# A minibinder around an exposed tryptophan

A tryptophan projected from a helix in the middle of this site, with a strand to one side and loops to the other. The target was a JAB domain-containing protein from Comamonadaceae, and the binder was a 64-residue miniprotein with two helices and a short closing strand.

Target sequence: MGMIMSAPKLEMRRALWNEIVERLARSGQGKRESGAFLLGTLQPSRKVTAYILYDDISPSAQHSNYVRLLGGDMSKVWAECDRQGVQVVADVHTHPLGPAQSKSDRVNPIVSLNGHIALIVPNFAVGCVRPEDLGLHEFLSQGRWKSSFKVEAANKLRLT

Starting binder: MELTSSEKISLVFSLYNIFRQKLDKIAKKLESINSEIVKEIKKKLNKEIIKILEKELEGEEIII

Predicted structure:
Amino acid sequence: MGMIMSAPKLEMRRALWNEIVERLARSGQGKRESGAFLLGTLQPSRKVTAYILYDDISPSAQHSNYVRLLGGDMSKVWAECDRQGVQVVADVHTHPLGPAQSKSDRVNPIVSLNGHIALIVPNFAVGCVRPEDLGLHEFLSQGRWKSSFKVEAANKLRLT
Amino acid sequence: MELTSSEKISLVFSLYNIFRQKLDKIAKKLESINSEIVKEIKKKLNKEIIKILEKELEGEEIII
Repeated sequence: MGMIMSAPKLEMRRALWNEIVERLARSGQGKRESGAFLLGTLQPSRKVTAYILYDDISPSAQHSNYVRLLGGDMSKVWAECDRQGVQVVADVHTHPLGPAQSKSDRVNPIVSLNGHIALIVPNFAVGCVRPEDLGLHEFLSQGRWKSSFKVEAANKLRLT
Repeated sequence: MELTSSEKISLVFSLYNIFRQKLDKIAKKLESINSEIVKEIKKKLNKEIIKILEKELEGEEIII
């Protein structure tokens, strides 16, 4: 009964989440936004098993106040997906302050498929980041998202 | 009407995800018939779609 009523929207091992947060914080150096593609499987649930930092695929694109990803580097993401037998199932990026989507975030999804999850980590991912600190944003259709914060976000991101 | 770089990248990532979901589902259903042939076709199709999509993104960039 409880499993049916409270299935999460995104799952991953806690050790993986901790590593992702640490890498995001290091990439941003407390002063820049950073991000990652989250790789995994969609069935039986949306489960993250690997990641690729944006800085690792386009290191020359990182500047003091933005990250630039080059289209020619996107094959690196797909090659890794093929190698591991996974796909992009979510993405994550940091904000200087809070976990809400900006207007740009809302209108420029990385993946525009129903159910795609975009996580936003506050405070450049500095410090301890718990699921209740995140914005968990579910893409419904272009311009339409279901956003969850605090307890609702913690219920939707399961760390195992 | 032209897509922005962000819109084009989103479209291409979305197409790859849909392609992978369908390919993996079909391949899984057919593996019991001949797993070696299915594996080889899956590999070839995945390489072909990546090539097409990578070419579509040449010269594009996204700012985060």

Every structure and outcome here was computed, and the verdicts describe predicted interface quality that no experiment has checked. Each design was built on, and compared with, the best so far, which we call the parent sequence. All substitutions were in the binder. Residues numbered above 64, such as the tryptophan Trp78, are the target's, and lower numbers are the binder's unless marked otherwise.

## Trp78 and the neighbouring strand

We begin with Y16K+E54K. Tyr16 had rested on Trp78, and Glu54 had hydrogen-bonded to Ser75. The pair was predicted to weaken binding. Lys16 stayed on Trp78 and formed a salt bridge with Asp82, while Lys54 touched Ser75 without bonding. The new bridge may not have repaid the loss of an aromatic ring and of Asn46's bond to Asp82.

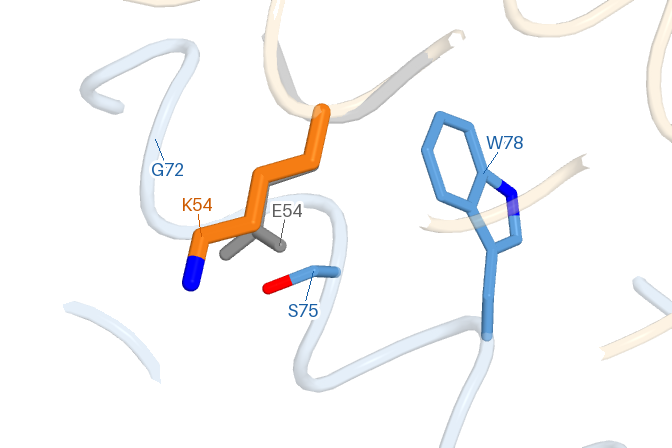
E54K near the target's Ser75 and Trp78, with the old side chain gray, the new one orange and target residues blue. In every panel, a dashed line is a polar contact in that particular model; the text goes by what most predictions agree on, which may be fewer bonds.

Next came L53A+L57F+I63T+I64V. Both leucines had lain against Trp78, Ile63 against Tyr66 and Arg68, and Ile64 against Leu69 and the target's Tyr54. This was predicted to be harmful. Val64 found additional neighbours, but Thr63 lost Arg68, Ala53 made no lasting contact and Phe57 only grazed Gly71. Uncovering Trp78 was a plausible cost.

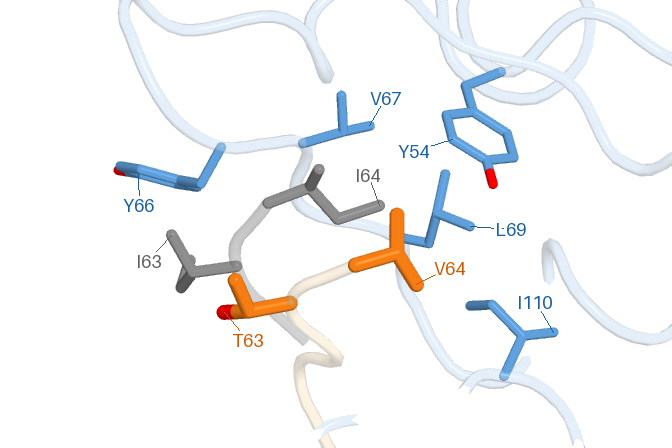
I64V and I63T beside the target's Tyr54, Tyr66 and Leu69, with the old binder laid onto the new pose.

S10G+N46D+E54K+I64A removed Ser10's hydrogen bonds to Pro109 and Ser112, changed the partners of Asp82 and Ser75, and shortened Ile64 beside Leu69. Binding was predicted to weaken greatly. No reliable pose emerged, so contacts could not explain it, though glycine can loosen a helix and Asp46 might have repelled Asp82.

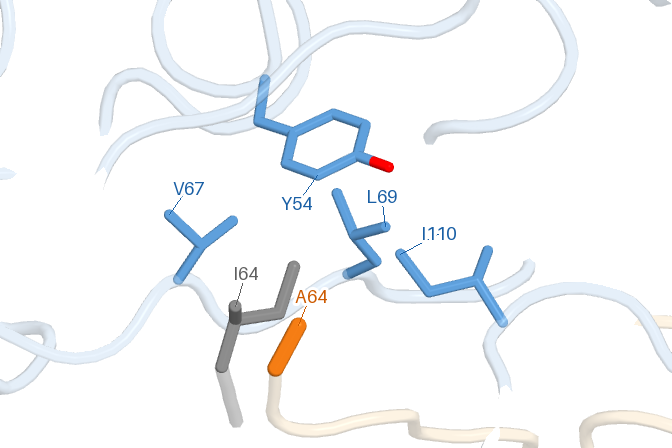
I64A with the target's Tyr54, Val67, Leu69 and Ile110.

In F13I+L57Q, Phe13 had filled a hollow lined by Met74, Trp78, Val88, Val111 and the target's Phe37, and Leu57 had covered Gly71, Met74 and Trp78. The substitutions were predicted to be harmless but brought no gain. Ile13 kept most of the hollow, and Gln57 kept leucine's neighbours while hydrogen-bonding to Trp78, which probably explained the tolerance.

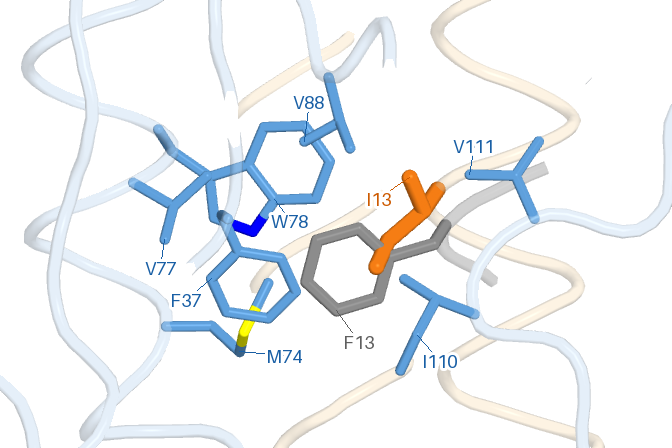
F13I among the target's Phe37, Met74, Trp78, Val88 and Val111.

## The hollow and the loop around Ser112

V12A+F13N+S14N+E60K involved Val12 on Trp78, Phe13 in the hollow, Ser14 bonded to Ser112, and Glu60, whose backbone bonded to Gly71. This design was predicted to strengthen binding and became the parent sequence. Asn13 hydrogen-bonded to Trp78 and the Ile110 backbone, Asn14 added packing against Ser112, and Ala12 and Lys60 kept the old contacts. An amide bridging helix and loop may have helped, but no substitution was isolated.

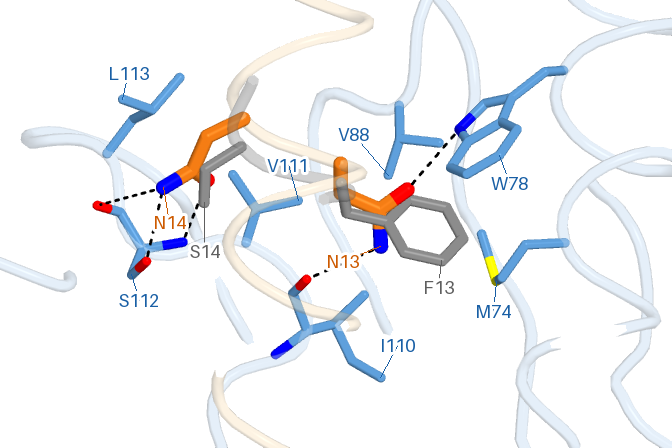
F13N and S14N near the target's Trp78, Ile110 and Ser112.

N13F+Y16H exchanged that bridging asparagine, along with the tyrosine touching Trp78 and Cys81. Predicted binding stayed about level. Phe13 refilled the hollow, and His16 touched only Trp78. Nonpolar packing seemed able to stand in for the hydrogen bonds here.

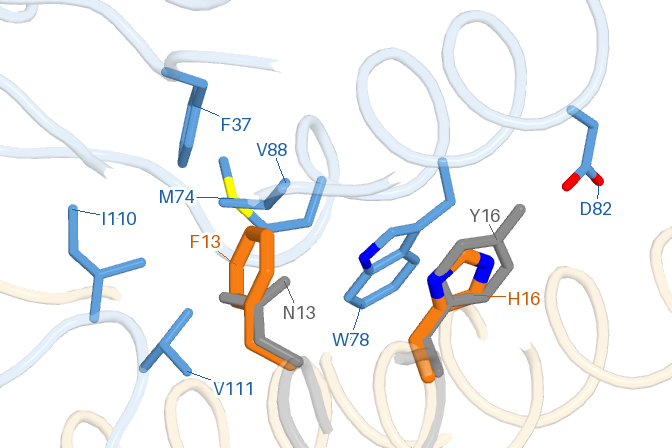
N13F and Y16H around the target's Phe37, Trp78 and Val111.

Before I9Q+I62R, Ile9 sat against Gly71, and Ile62 against Leu69 and Asn108. The pair was predicted to be very harmful. Gln9 merely brushed its surroundings, while Arg62 bonded to the Asn108 and Pro109 backbones but lost the packing on Leu69. This patch probably suited nonpolar side chains better.

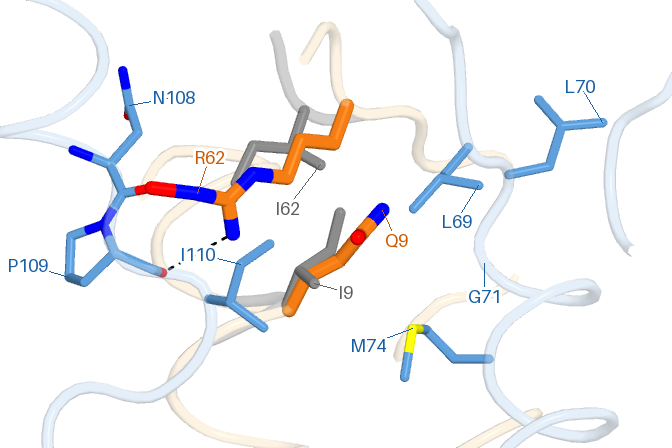
I62R and I9Q near the target's Leu69, Gly71, Asn108 and Pro109.

## The rim at Asp82 and Gln87

N17I+N46Q replaced two asparagines, the first hydrogen-bonded to the Val88 backbone and the second to Asp82. The prediction was stronger binding, and both were carried forward. Ile17 packed against Val111 and Leu113, its backbone bonding to Gln87. Gln46 simply touched Asp82, which now took a hydrogen bond from Tyr16 and a salt bridge from Arg20. Either the nonpolar cover or this rearrangement could have contributed.

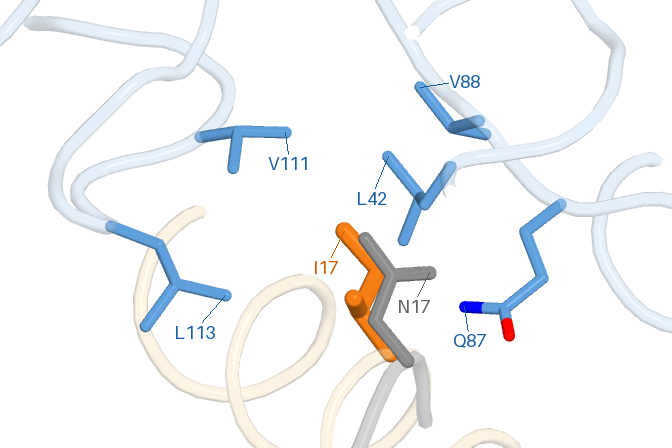
N17I beside the target's Gln87, Val111 and Leu113.

I9V+Y16H+R20S+I49N changed Ile9 on Met74, Asp82's partners Tyr16 and Arg20, and Ile49, which had no persistent target contact. It was predicted to weaken binding. Val9 and His16 kept Met74 and Asp82 respectively, and Asn49 stayed clear, but Ser20 scarcely reached the rim. That short reach, or Ser10's lost bonds to the loop backbone, may have been responsible.

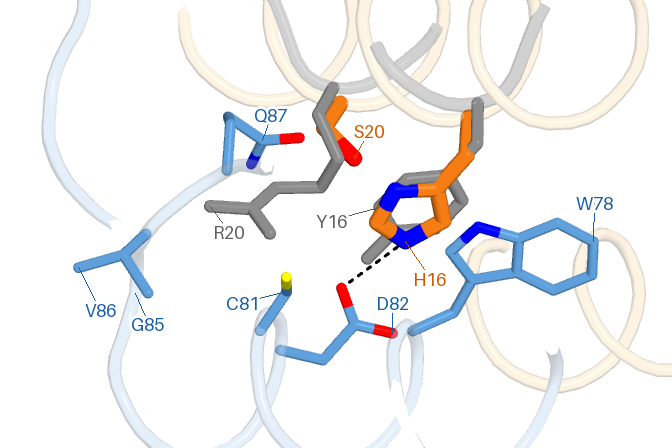
Y16H and R20S near the target's Trp78, Asp82 and Gln87.

With N13I+Y16W, the residues replaced had both hydrogen-bonded to Trp78, and also to Ile110 and Asp82 respectively. A large loss of binding was predicted. Both newcomers packed against Trp78 without those bonds, and Ser6 lost Asn108. Since Ile13 had been tolerated earlier, the bulky Trp16, or the combination, may have displaced the helix.

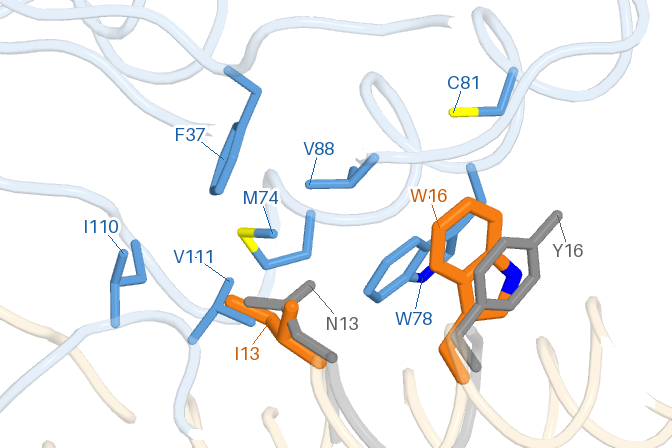
N13I and Y16W around the target's Met74, Trp78 and Cys81.

Y16L+R20S again altered the two residues bonded to Asp82. This was predicted to be very harmful. Leu16 still touched Trp78 and Ser20 bonded to Gln87, but even Gln46 let go of Asp82. Leaving that carboxylate unattended was a likely cost.

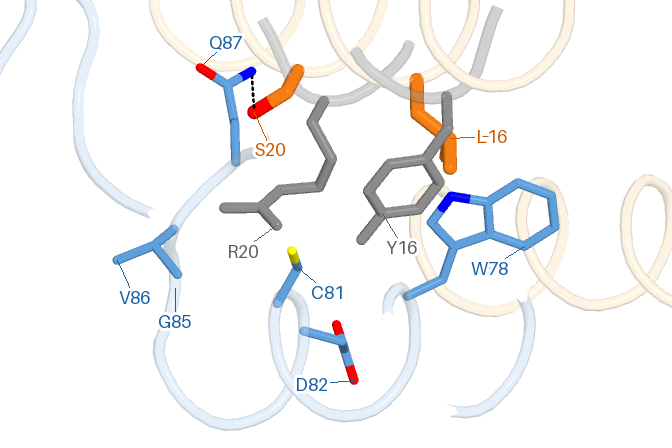
R20S and Y16L near the target's Trp78, Asp82 and Gln87.

In Q46R+E61D, Gln46 had touched Asp82, while Glu61 had lain on Leu70 and formed a salt bridge with Arg68. Binding was predicted to weaken. Arg46 bridged to Asp82, but Tyr16 and Arg20 lost their bonds to it, suggesting competition for the carboxylate. The shorter Asp61 kept Arg68 and lost Leu70.

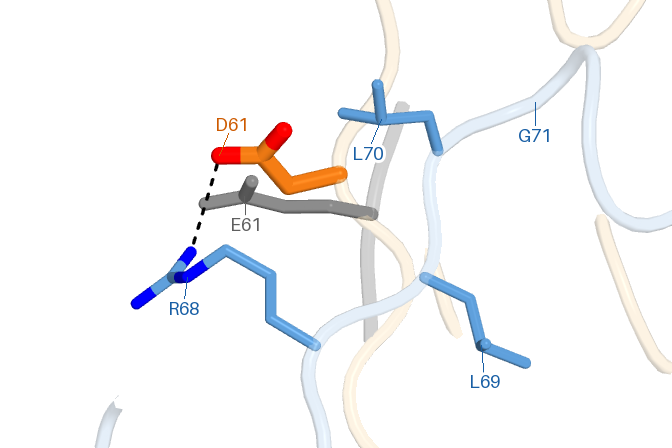
E61D beside the target's Arg68 and Leu70.

I9V+I17S+R20F+E61L touched Ile9 on Met74, Ile17 on Val111 and Leu113, and the salt bridges from Arg20 and Glu61. The prediction was much weaker binding. Val9 kept Met74, Ser17 bonded to Gln87 but left the nonpolar patch, Phe20 lay along Gly85 to Gln87, and Leu61 rested on Arg68. The lost packing and charge pairs probably added up.

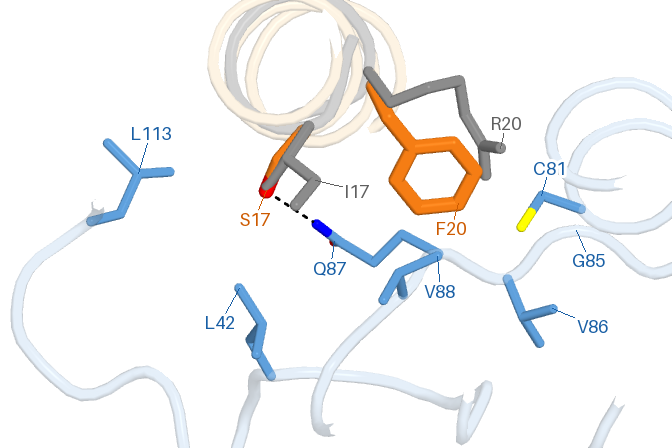
R20F and I17S near the target's Gly85, Gln87 and Leu113.

I17T+L53V shortened the residue covering Val111 and Leu113 and another lying on Trp78. It was predicted to weaken binding severely. The model gave no dependable pose, leaving the cause uncertain, although both substitutions reduced nonpolar bulk with residues poorly suited to helices.

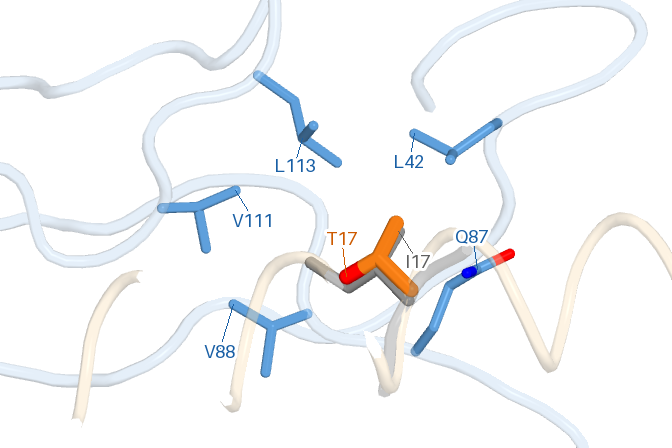
I17T with the target's Gln87, Val111 and Leu113.

## The strand tip and the helical face

For R20K+I64Q, Arg20 had bonded to Asp82 and Val86, and Ile64 had touched the target's Tyr54. The pair was predicted to be harmless, and the parent sequence stayed. Lys20 only packed on Gln87, so the salt bridge appeared dispensable here. Gln64 kept the backbone bond to Val67, reached His93 and Ile110, and bonded to the Asn108 backbone, perhaps compensating.

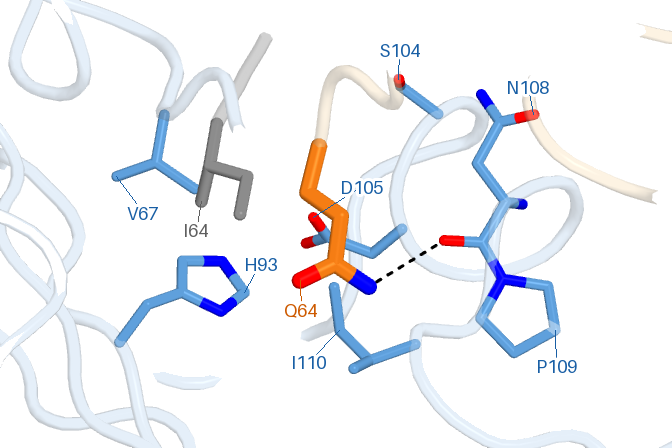
I64Q near the target's Val67, His93 and Asn108, with the old binder laid onto the new pose.

E54K was then made alone, at the glutamate hydrogen-bonded to Ser75. It was predicted to be helpful and entered the parent sequence. Lys54 touched Ser75 without the bond, while Arg20 gained a bond to the Cys81 backbone and Ile62 reached Ile110. The local contacts did not explain the gain. The earlier losses with E54K probably reflected its companions or the different parent sequence.

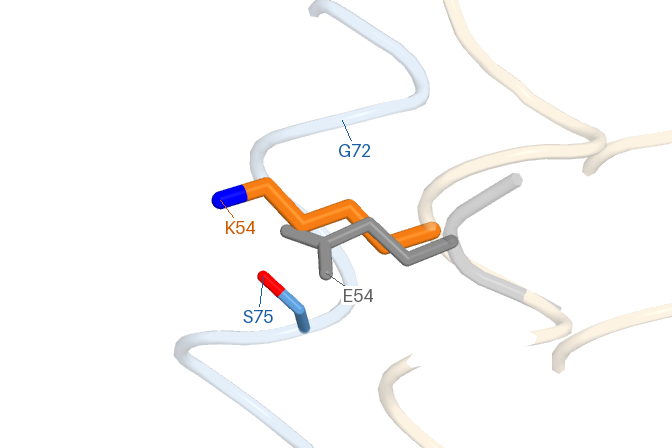
E54K beside the target's Gly72 and Ser75.

N13F+N14S+I17N+Q46N restored starting residues where Asn13 had bonded to Trp78 and Ile110, Asn14 to Ser112, Ile17 had covered Val111 and Leu113, and Gln46 had touched Asp82. Binding was predicted to weaken greatly. Phe13 refilled the hollow, Ser14 kept the bonds and Asn46 still touched Asp82, but Asn17 traded its packing for the Val88 backbone and Tyr16 lost Asp82. As Phe13 had been tolerated before, those last two changes were likelier causes.

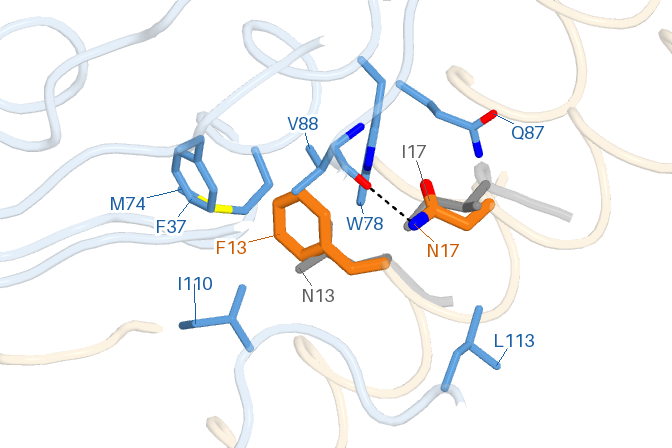
N13F and I17N among the target's Trp78, Gln87, Val88 and Leu113.

## The whole interface

The best design carried V12A+F13N+S14N+N17I+N46Q+E54K+E60K. It had a confidently modelled interface and was predicted to bind far better than the start.

Final binder: MELTSSEKISLANNLYIIFRQKLDKIAKKLESINSEIVKEIKKKLQKEIIKILKKELEGKEIII

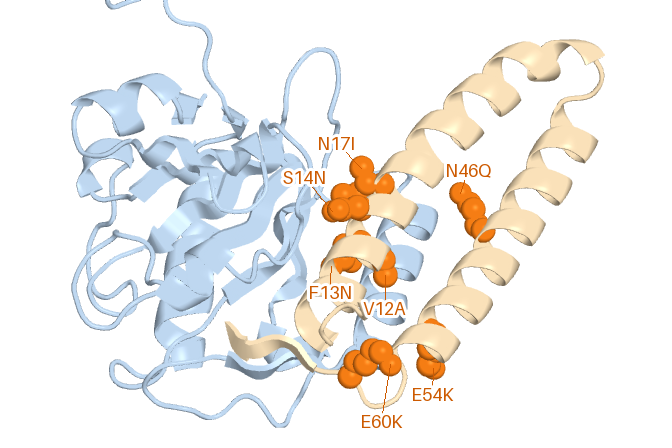
The final complex, with the target pale blue, the binder pale orange and side chains that differ from the start as orange spheres.

The predictions favored surrounding Trp78 with Tyr16, Ile50 and Leu53, and covering Val111 and Leu113 with a nonpolar side chain such as Ile17. Position 13 could use an amide's hydrogen bonds or, in some settings, nonpolar packing. Small polar residues at 10 and 14 held the loop around Ser112. At Asp82, the favored arrangement was tyrosine at 16, a long basic residue at 20 and glutamine at 46. Along the strand, it was backbone pairing with Val67, Leu69 and Gly71, with Ile62 on Leu69 and Glu61 opposite Arg68. Lysine was preferred to glutamate at 54, the only substitution tested alone.

The predictions argued against shrinking positions 17, 20 or 53, putting polar residues at 9 and 62 together, or adding a competing arginine at 46. These cautions came from combined substitutions, but they shared a lesson: a new hydrogen bond or salt bridge often failed to repay the contacts lost around it.